# Designing a minibinder for the cell division protein ZapC

Target, ZapC from Gammaproteobacteria: MGHPVLIKPSRDWQWNFCQDKNRLTLDMGSEMLFVSAFKKNELVNDAFMTQGFSIDHTEDFYLFVEKIEQQLEIPSDFIYQIALNALTAKAFYKPLMPKSWFFSIAAGVSSAQPGKVVHLQSAHETRHYVIVESNSSASTLLLIEREHQLDERKVLNQFDLIRVMNDRLMPIKIQQLAKESAA

Starting binder, 64 residues: DIELMYELGDAITELAMALGLSEAYADREAEEYMQKAKTMNGEEMIRLAIEVMEKIIEEARRQQ

This is the structural model for those sequences.
Amino acid sequence: MGHPVLIKPSRDWQWNFCQDKNRLTLDMGSEMLFVSAFKKNELVNDAFMTQGFSIDHTEDFYLFVEKIEQQLEIPSDFIYQIALNALTAKAFYKPLMPKSWFFSIAAGVSSAQPGKVVHLQSAHETRHYVIVESNSSASTLLLIEREHQLDERKVLNQFDLIRVMNDRLMPIKIQQLAKESAA
Amino acid sequence: DIELMYELGDAITELAMALGLSEAYADREAEEYMQKAKTMNGEEMIRLAIEVMEKIIEEARRQQ
């Protein structure tokens, strides 16, 4: 990371649900505000209480930052956006049911675990996701590119979540993604 | 209507898991439904979804 200033989590950081933006936000002090991708109807009830940035949130932040940095050659500010949206989703997103029918069956990956970057292939295109949460059979994934066309009418937007069976996950090779070109 | 098809696929998945069937079972049933339903009209979609749900209920009973 060639960044002059690193983001370091603090227990003083505070989650707030912003009604005007219809988004869960994280006040990071020093006039820094993270605005997550997630709207009211996507979040569990706990998301709407003002609360602190926990030790678990801090551990997840470092996990996601470290793993994404190891797998993708992208700018640090984009890594932080992915990591913050991923940990927000892990903590506050409503449970999802699998919707594997959009994606081609693959061999899977050797280790489906949080922070791993994978491909999902629809009938239209293949895109990069990060695993937010996983069990032995299925994974919840965060889209890191600008969009993913799933079929003729369904499009996922950047940082949308989807859950699929693990036999849809495809390994990646290391590649560099510009923040705006992560389609 | 493709939106109805998505809603019925979601309902199929929810029913299977609410009855204690595995995520893998639920996903497979919904995938089979979606494959058949994509060429159907709304009435046909609903009728097939009911058949699938009856199948799921019977499977849950067999697993007791």
């Amino acid at each position: 990371m060639g960044h002059p200033v690193l983001i370091k989590p603090s227990r003083d950081w505070q989650w707030n649900f912003c009604q005007d933006k219809n988004r869960l936000t994280l006040d990071m002090g020093s006039e820094m505000l993270f605005v997550s991708a997630f709207k009211k109807n996507e979040l569990v009830n706990d998301a709407f209480m003002t609360q602190g940035f926990s030790i678990d949130h801090t551990e997840d932040f470092y996990l996601f930052v470290e793993k994404i940095e190891q797998q993708l050659e992208i700018p640090s500010d984009f890594i932080y956006q992915i990591a913050l949206n991923a940990l927000t989703a892990k903590a506050f997103y409503k449970p999802l049911m699998p919707k594997s029918w959009f994606f081609s069956i693959a061999a899977g990956v050797s280790s489906a675990q949080p922070g791993k970057v994978v491909h999902l292939q629809s009938a239209h295109e293949t895109r990069h996701y990060v695993i937010v949460e996983s069990n032995s059979s299925a994974s919840t994934l965060l889209l890191i590119e600008r969009e993913h066309q799933l079929d003729e009418r369904k499009v996922l937007n950047q940082f949308d979540l989807i859950r699929v069976m693990n036999d849809r996950l495809m390994p990646i090779k290391i590649q560099q993604l510009a923040k705006e070109s992560a389609a | 209507d493709i939106e109805l098809m998505y809603e019925l696929g979601d309902a199929i998945t929810e029913l299977a898991m609410a009855l204690g069937l595995s995520e893998a079972y639920a996903d497979r049933e919904a995938e089979e439904y979606m494959q058949k339903a994509k060429t159907m009209n709304g009435e046909e979609m609903i009728r097939l979804a009911i058949e699938v749900m009856e199948k799921i209920i019977e499977e849950a009973r067999r697993q007791q």

The site on ZapC centers on a stretch from Met97 to Phe102, where Ser100 and Trp101 sit in a helix. Strand residues Asn135, Arg163 and Met165 and loop residues Ser137, Asp151, Arg153 and Arg168 also take part. Throughout, residues numbered 64 or below belong to the binder, and higher numbers belong to the target.

The binder meets this site with its first two helices. On helix 1, Ile2 rests against Arg153, Tyr6 hydrogen-bonds to Asp151, Asp10 forms a salt bridge with Lys99, and Thr13, Glu14 and Met17 touch Met97. On helix 2, Glu23 pairs with Arg163 and hydrogen-bonds to Asn135 and Ser137, while Asp27 hydrogen-bonds to Ser100. Ala30, Glu31 and Met34 lie against Trp101, and Glu31 also pairs with Arg168.

All structures and binding effects here are computed by a model, not measured. Each design is compared with the parent sequence, the best one found up to that point.

## Glu23 to Ile, Ala24 to Val and Asp27 to Glu

What do these three helix 2 mutations do? Computed binding drops sharply, and the parent sequence stays.

The model cannot place this design reliably, so only the old contacts offer clues. Isoleucine can make neither Glu23's salt bridge with Arg163 nor its hydrogen bonds, and a longer side chain at 27 may fit Ser100 poorly. Ala24 only grazes Met165 in the parent. The three effects cannot be separated.

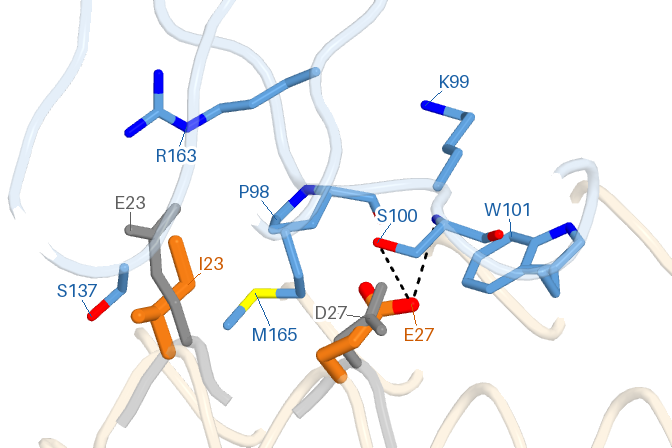
Binder Asp27 to Glu and Glu23 to Ile near target Pro98, Ser100 and Arg163, with old side chains in gray, new ones in orange and target residues in blue. Dashes in these pictures mark polar contacts in a single prediction; the text goes by what most predictions agree on, which may be fewer bonds.

## Thr13 to Tyr and Met34 to Ile

How does the binder fare with an aromatic ring at 13 and a branched side chain at 34? It ranks far worse, and both mutations are dropped.

Again no dependable complex emerges. Tyrosine may be too bulky for the space Thr13 fills beside Met97 and Pro98, and isoleucine may not reach Trp101 as the flexible Met34 does.

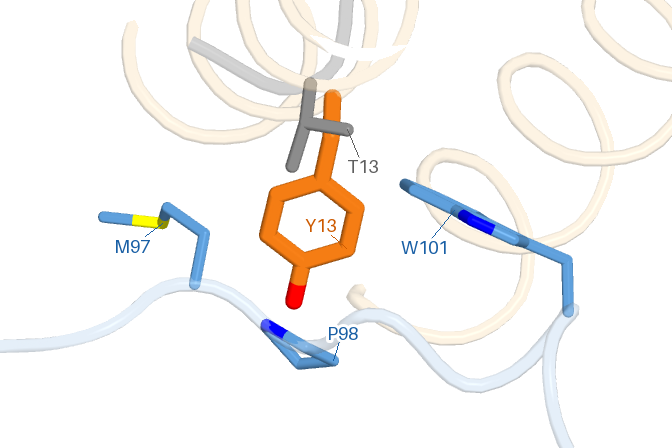
Binder Thr13 to Tyr beside target Met97, Pro98 and Trp101.

## Asp10 to Glu, Asp27 to Val and Glu31 to Thr

What happens when three acidic positions change together? The design ranks about the same, so the parent sequence is retained.

Glu10 keeps the salt bridge with Lys99. Val27 still packs against Pro98 and Met165 but gives up the hydrogen bonds to Ser100, and Thr31 loses the pairing with Arg168 and most contact with Trp101. Elsewhere, Asp1 gains a salt bridge with Arg153. Either the lost bonds are dispensable or the gains offset them.

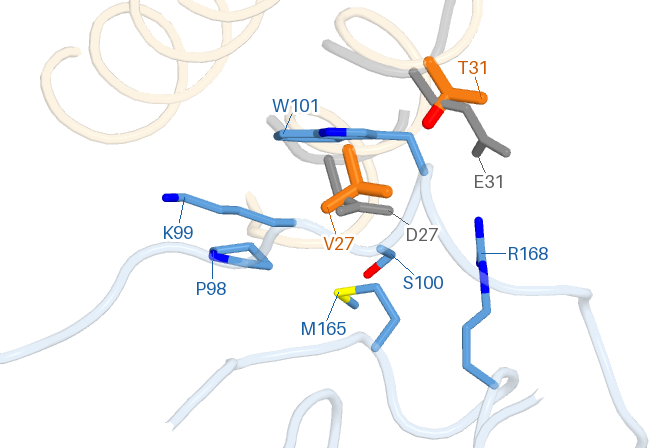
Binder Asp27 to Val and Glu31 to Thr near target Ser100, Trp101, Met165 and Arg168.

## Asp10 to Glu, Glu23 to Phe and Glu31 to Tyr

How do two aromatic rings and a longer acid compare with the parent sequence? They are predicted to bind worse and are not kept.

The binder's position is too uncertain to read new contacts. Glu10 and the loss of the Arg168 bridge both appeared in the previous, neutral design, so suspicion falls on the rings. Phe23 in particular offers no charge to Arg163 and no hydrogen bond to Asn135.

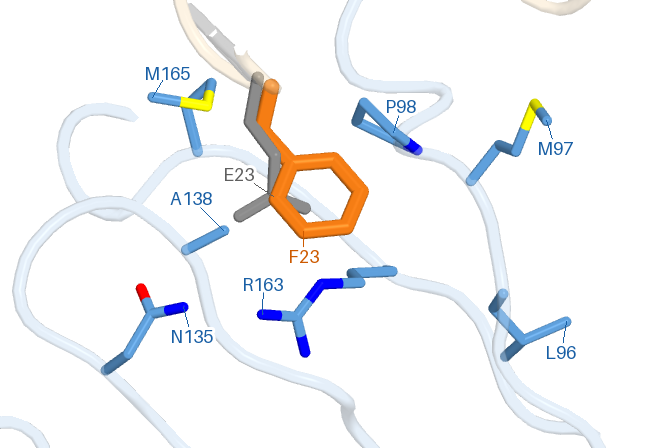
Binder Glu23 to Phe near target Pro98, Asn135 and Arg163.

## Ile2 to Glu, Met17 to Glu and Glu31 to Ser

What comes of adding two acids to helix 1 and removing one from helix 2? Computed binding goes up, and this design becomes the parent sequence.

Glu2 keeps the packing that isoleucine had with Arg153 and adds a salt bridge, a plausible source of the gain. Glu17 still touches Met97. Ser31 stays against Trp101 without the bridge to Arg168, and Thr13 now reaches Trp101 too. The credit belongs to the set as a whole.

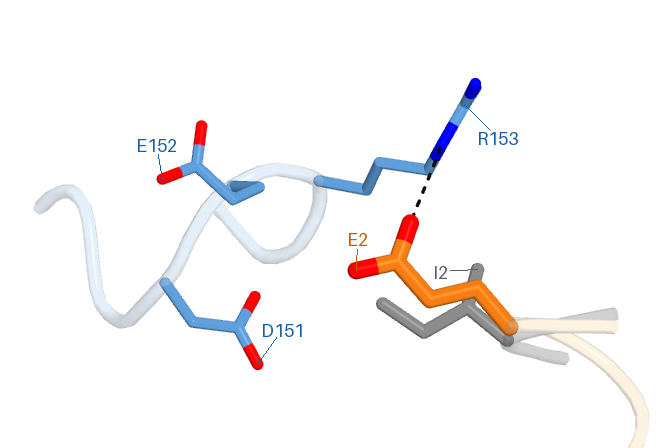
Binder Ile2 to Glu beside target Asp151, Glu152 and Arg153.

## Glu2 to Ile and Glu23 to Thr

What follows from making these two positions uncharged? The pair is predicted to destabilize the complex greatly and is discarded.

Both residues keep their packing, Ile2 with Arg153 and Thr23 with Pro98. However, the salt bridges to Arg153 and Arg163 vanish, along with the hydrogen bond to Asn135. Since Ile2 merely restores the starting residue, the size of the fall suggests that losing Glu23 matters considerably.

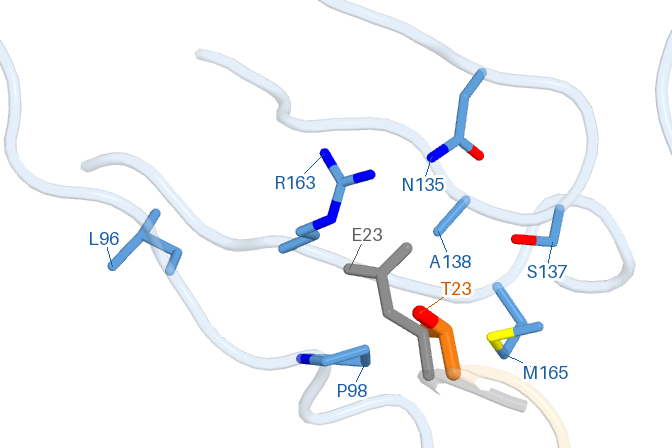
Binder Glu23 to Thr near target Pro98, Asn135 and Arg163.

## Tyr6 to Arg and Ser31 to Tyr

How does the design rank with arginine at 6 and tyrosine at 31? It ranks worse, leaving the parent sequence in place.

Arg6 turns a hydrogen bond with Asp151 into a salt bridge, and Tyr31 maintains contact with Trp101. But Glu2 leaves Arg153 and ends up near the like-charged Asp151. The new ion pair seems to come at the expense of an existing one.

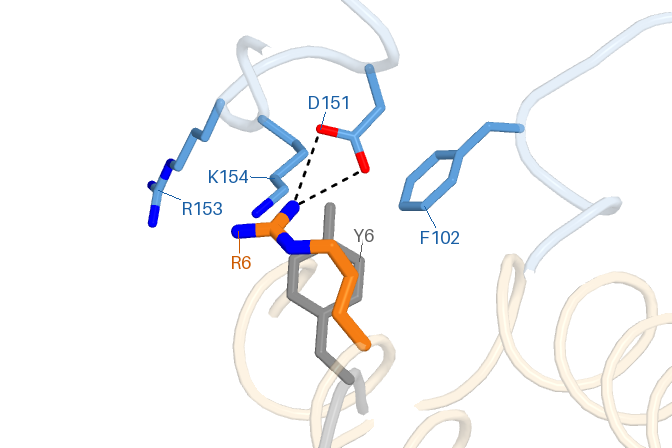
Binder Tyr6 to Arg among target Phe102, Asp151, Arg153 and Lys154.

## Glu17 to Met, Ala24 to Val and Asp27 to Glu

What is the effect of restoring methionine while enlarging two helix 2 residues? The combination is expected to hurt, and it is set aside.

Met17 touches Met97 as glutamate did, and Val24 makes fuller contact with Met165. Glu27 keeps its packing but loses the hydrogen bonds to Ser100, including the one to its backbone, while Thr13 slips off Trp101. Val27 lacked those bonds in a neutral design, so the trouble may lie partly in accommodating a longer, charged side chain without them.

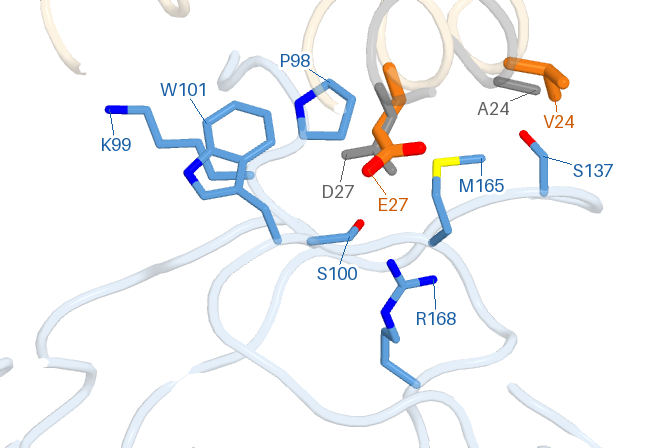
Binder Asp27 to Glu and Ala24 to Val near target Pro98, Ser100 and Met165.

## Ala26 to Asn, Asp27 to Pro and Met34 to Phe

How does helix 2 respond to this trio? The design is predicted to bind much worse, and the parent sequence stands.

The model finds no convincing placement. Proline lacks a backbone amide hydrogen and tends to kink a helix when placed mid-way, and it cannot reproduce Asp27's bonds to Ser100. Asn26 and Phe34 also add bulk near Met97 and Trp101, respectively.

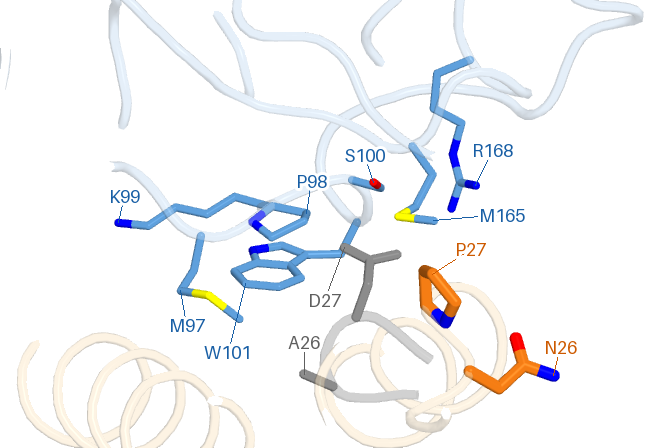
Binder Asp27 to Pro and Ala26 to Asn, laid onto the parent's pose near target Met97, Pro98 and Ser100.

## Glu2 to Asp, Tyr6 to Gln and Glu23 to Asp

What happens when two acids shorten and glutamine replaces a ring? Computed binding falls steeply, so none of these mutations carries forward.

Asp2 touches Arg153 but no longer forms the salt bridge. Gln6 holds the hydrogen bond to Asp151 and loses the packing with Phe102. Asp23 still pairs with Arg163 but misses Asn135. Retaining the charges is not enough here, which suggests that reach and packing also count.

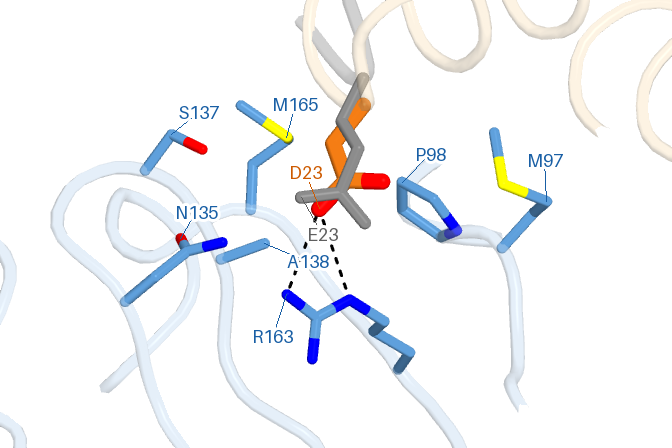
Binder Glu23 to Asp near target Pro98, Asn135 and Arg163.

## Glu2 to Asp and Gly9 to Pro

Where does a shorter acid combined with a helix 1 proline rank? It ranks better, and both mutations enter the parent sequence.

This time Asp2 keeps the salt bridge with Arg153. Gly9 had no consistent contact, whereas the nonpolar ring of Pro9 packs against Trp101, and Tyr6 regains contact with Lys154. The extra packing may explain the gain, despite proline's usual cost in a helix.

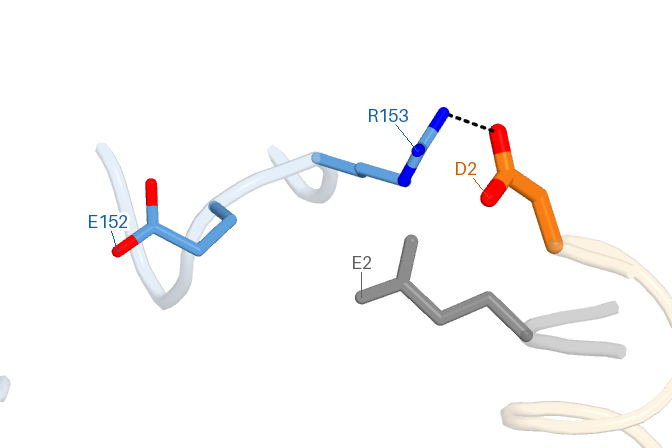
Binder Glu2 to Asp beside target Glu152 and Arg153.

## Asp2 to Glu and Ala24 to Val

What does returning to glutamate do alongside valine at 24? The pair is predicted to stabilize the complex and gives the new parent sequence.

Glu2 makes the same contacts with Arg153 as aspartate did. Val24 only brushes Ser137 and Met165, and Glu23 picks up Met97, while Tyr6 loses Asp151 and Thr13 loses Met97. These shifts do not clearly explain the improvement. They do accompany a useful observation: Val24 is compatible with a better ranking, and both earlier designs containing it also carried Glu27.

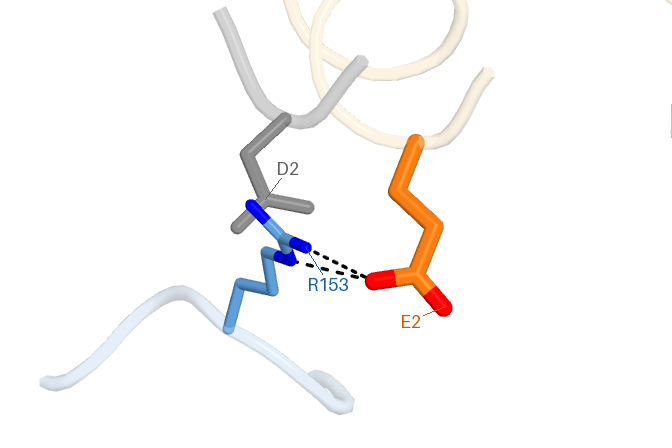
Binder Asp2 to Glu beside target Arg153.

## Glu14 to Asp and Ala26 to Thr

What do these two modest substitutions change? Computed binding goes down, and neither is adopted.

Position 14 has no stable target contact with either acid, though aspartate is less favorable in a helix. Thr26 presses against Met97, which alanine only skimmed. Meanwhile Glu2 loses its salt bridge and Thr13 moves from Trp101 to Met97, so the added bulk may nudge the binder out of position.

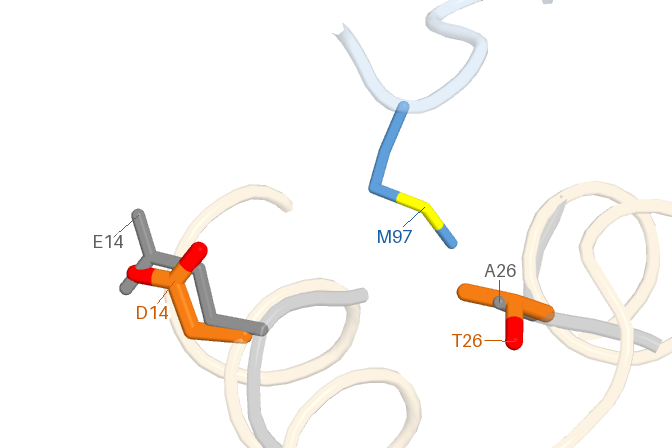
Binder Ala26 to Thr and Glu14 to Asp, with target Met97.

## Asp10 to Glu and Ala26 to Thr

How does threonine at 26 fare with a longer acid at 10? This design is expected to hurt binding, and the parent sequence is unchanged.

Glu10 preserves the Lys99 salt bridge and adds packing with Lys99 and Trp101. Thr26 again contacts Met97, while Glu23 loses its own contact there. Thr26 is the common feature of this decline and the previous one, although it is never tested alone.

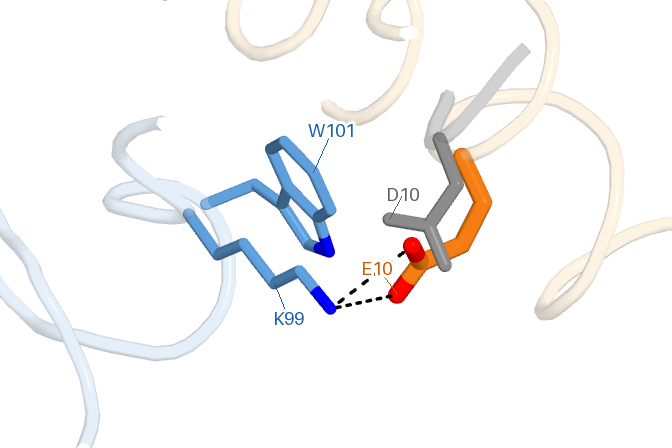
Binder Asp10 to Glu beside target Lys99 and Trp101.

## Gln35 to Arg and Ile56 to Leu

What is the result of one mutation in helix 2 and one in helix 3? Predicted binding is essentially unchanged, and the parent sequence is kept.

Neither position makes lasting contact with ZapC before or after, which fits the neutral outcome. Tyr6 regains Asp151 and Thr13 trades Trp101 for Met97, so these contacts can apparently shift at little cost.

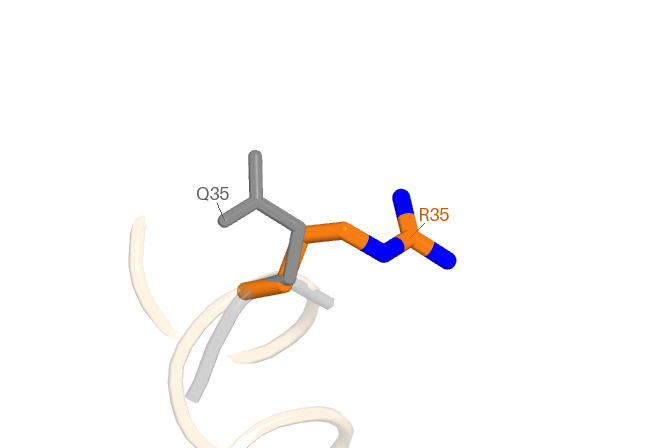
Binder Gln35 to Arg, with no target residue close enough to be drawn.

## Thr13 to Asp and Ala26 to Thr

What happens when an acid at 13 joins threonine at 26? The design ranks far worse and is not carried forward.

No trustworthy arrangement is predicted. Aspartate would put a charge where Thr13 lies against Trp101, in a largely nonpolar patch. The fall exceeds those of the other Thr26 designs, which points toward Asp13 as an added burden.

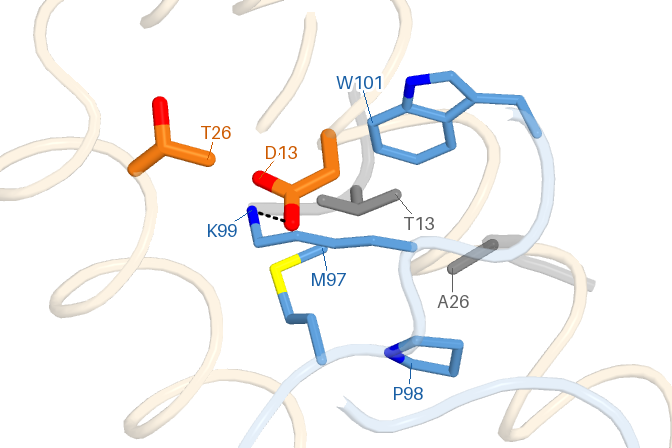
Binder Thr13 to Asp and Ala26 to Thr near target Met97, Pro98 and Trp101.

## The resulting binder

The best design overall is the one produced by Asp2 to Glu and Ala24 to Val: DEELMYELPDAITELAEALGLSEVYADREASEYMQKAKTMNGEEMIRLAIEVMEKIIEEARRQQ

It differs from the start by Ile2 to Glu, Gly9 to Pro, Met17 to Glu, Ala24 to Val and Glu31 to Ser. It is predicted to bind far better, and the model is confident in its interface.

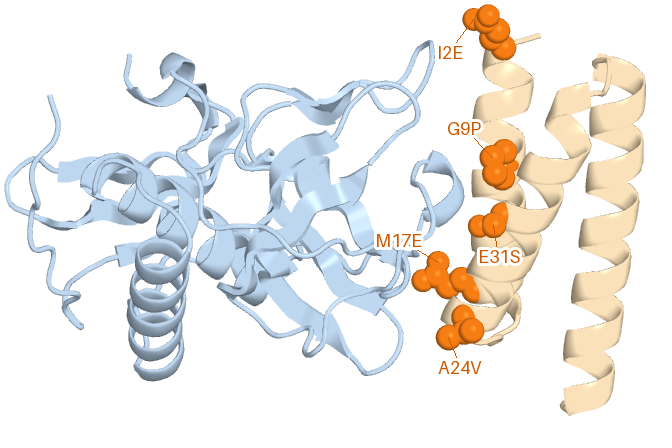
The whole final complex, with the target in pale blue, the binder in pale orange and side chains that differ from the start as orange spheres.

## What ZapC wants from a binder

The predictions favor acids facing the target's basic residues: Glu or Asp at binder position 2 for Arg153, Asp10 for Lys99, and Glu23 for Arg163. Glutamate at 23 also reaches Asn135, and every design that replaces it ranks worse. Asp27 suits Ser100, though valine is tolerated in one combination. The salt bridge to Arg168 appears dispensable.

They also favor close packing around target Trp101, supplied by binder Pro9, Thr13, Ala30 and Met34, with Glu17 and Glu23 lying against Met97.

The computed rankings argue against a bulky or charged residue at 13, enlarging Ala26, Glu or Pro at 27, Tyr at 31, and replacing Tyr6 or Met34. Because every design combines mutations, these preferences are inferences from recurring patterns, and real binding remains untested.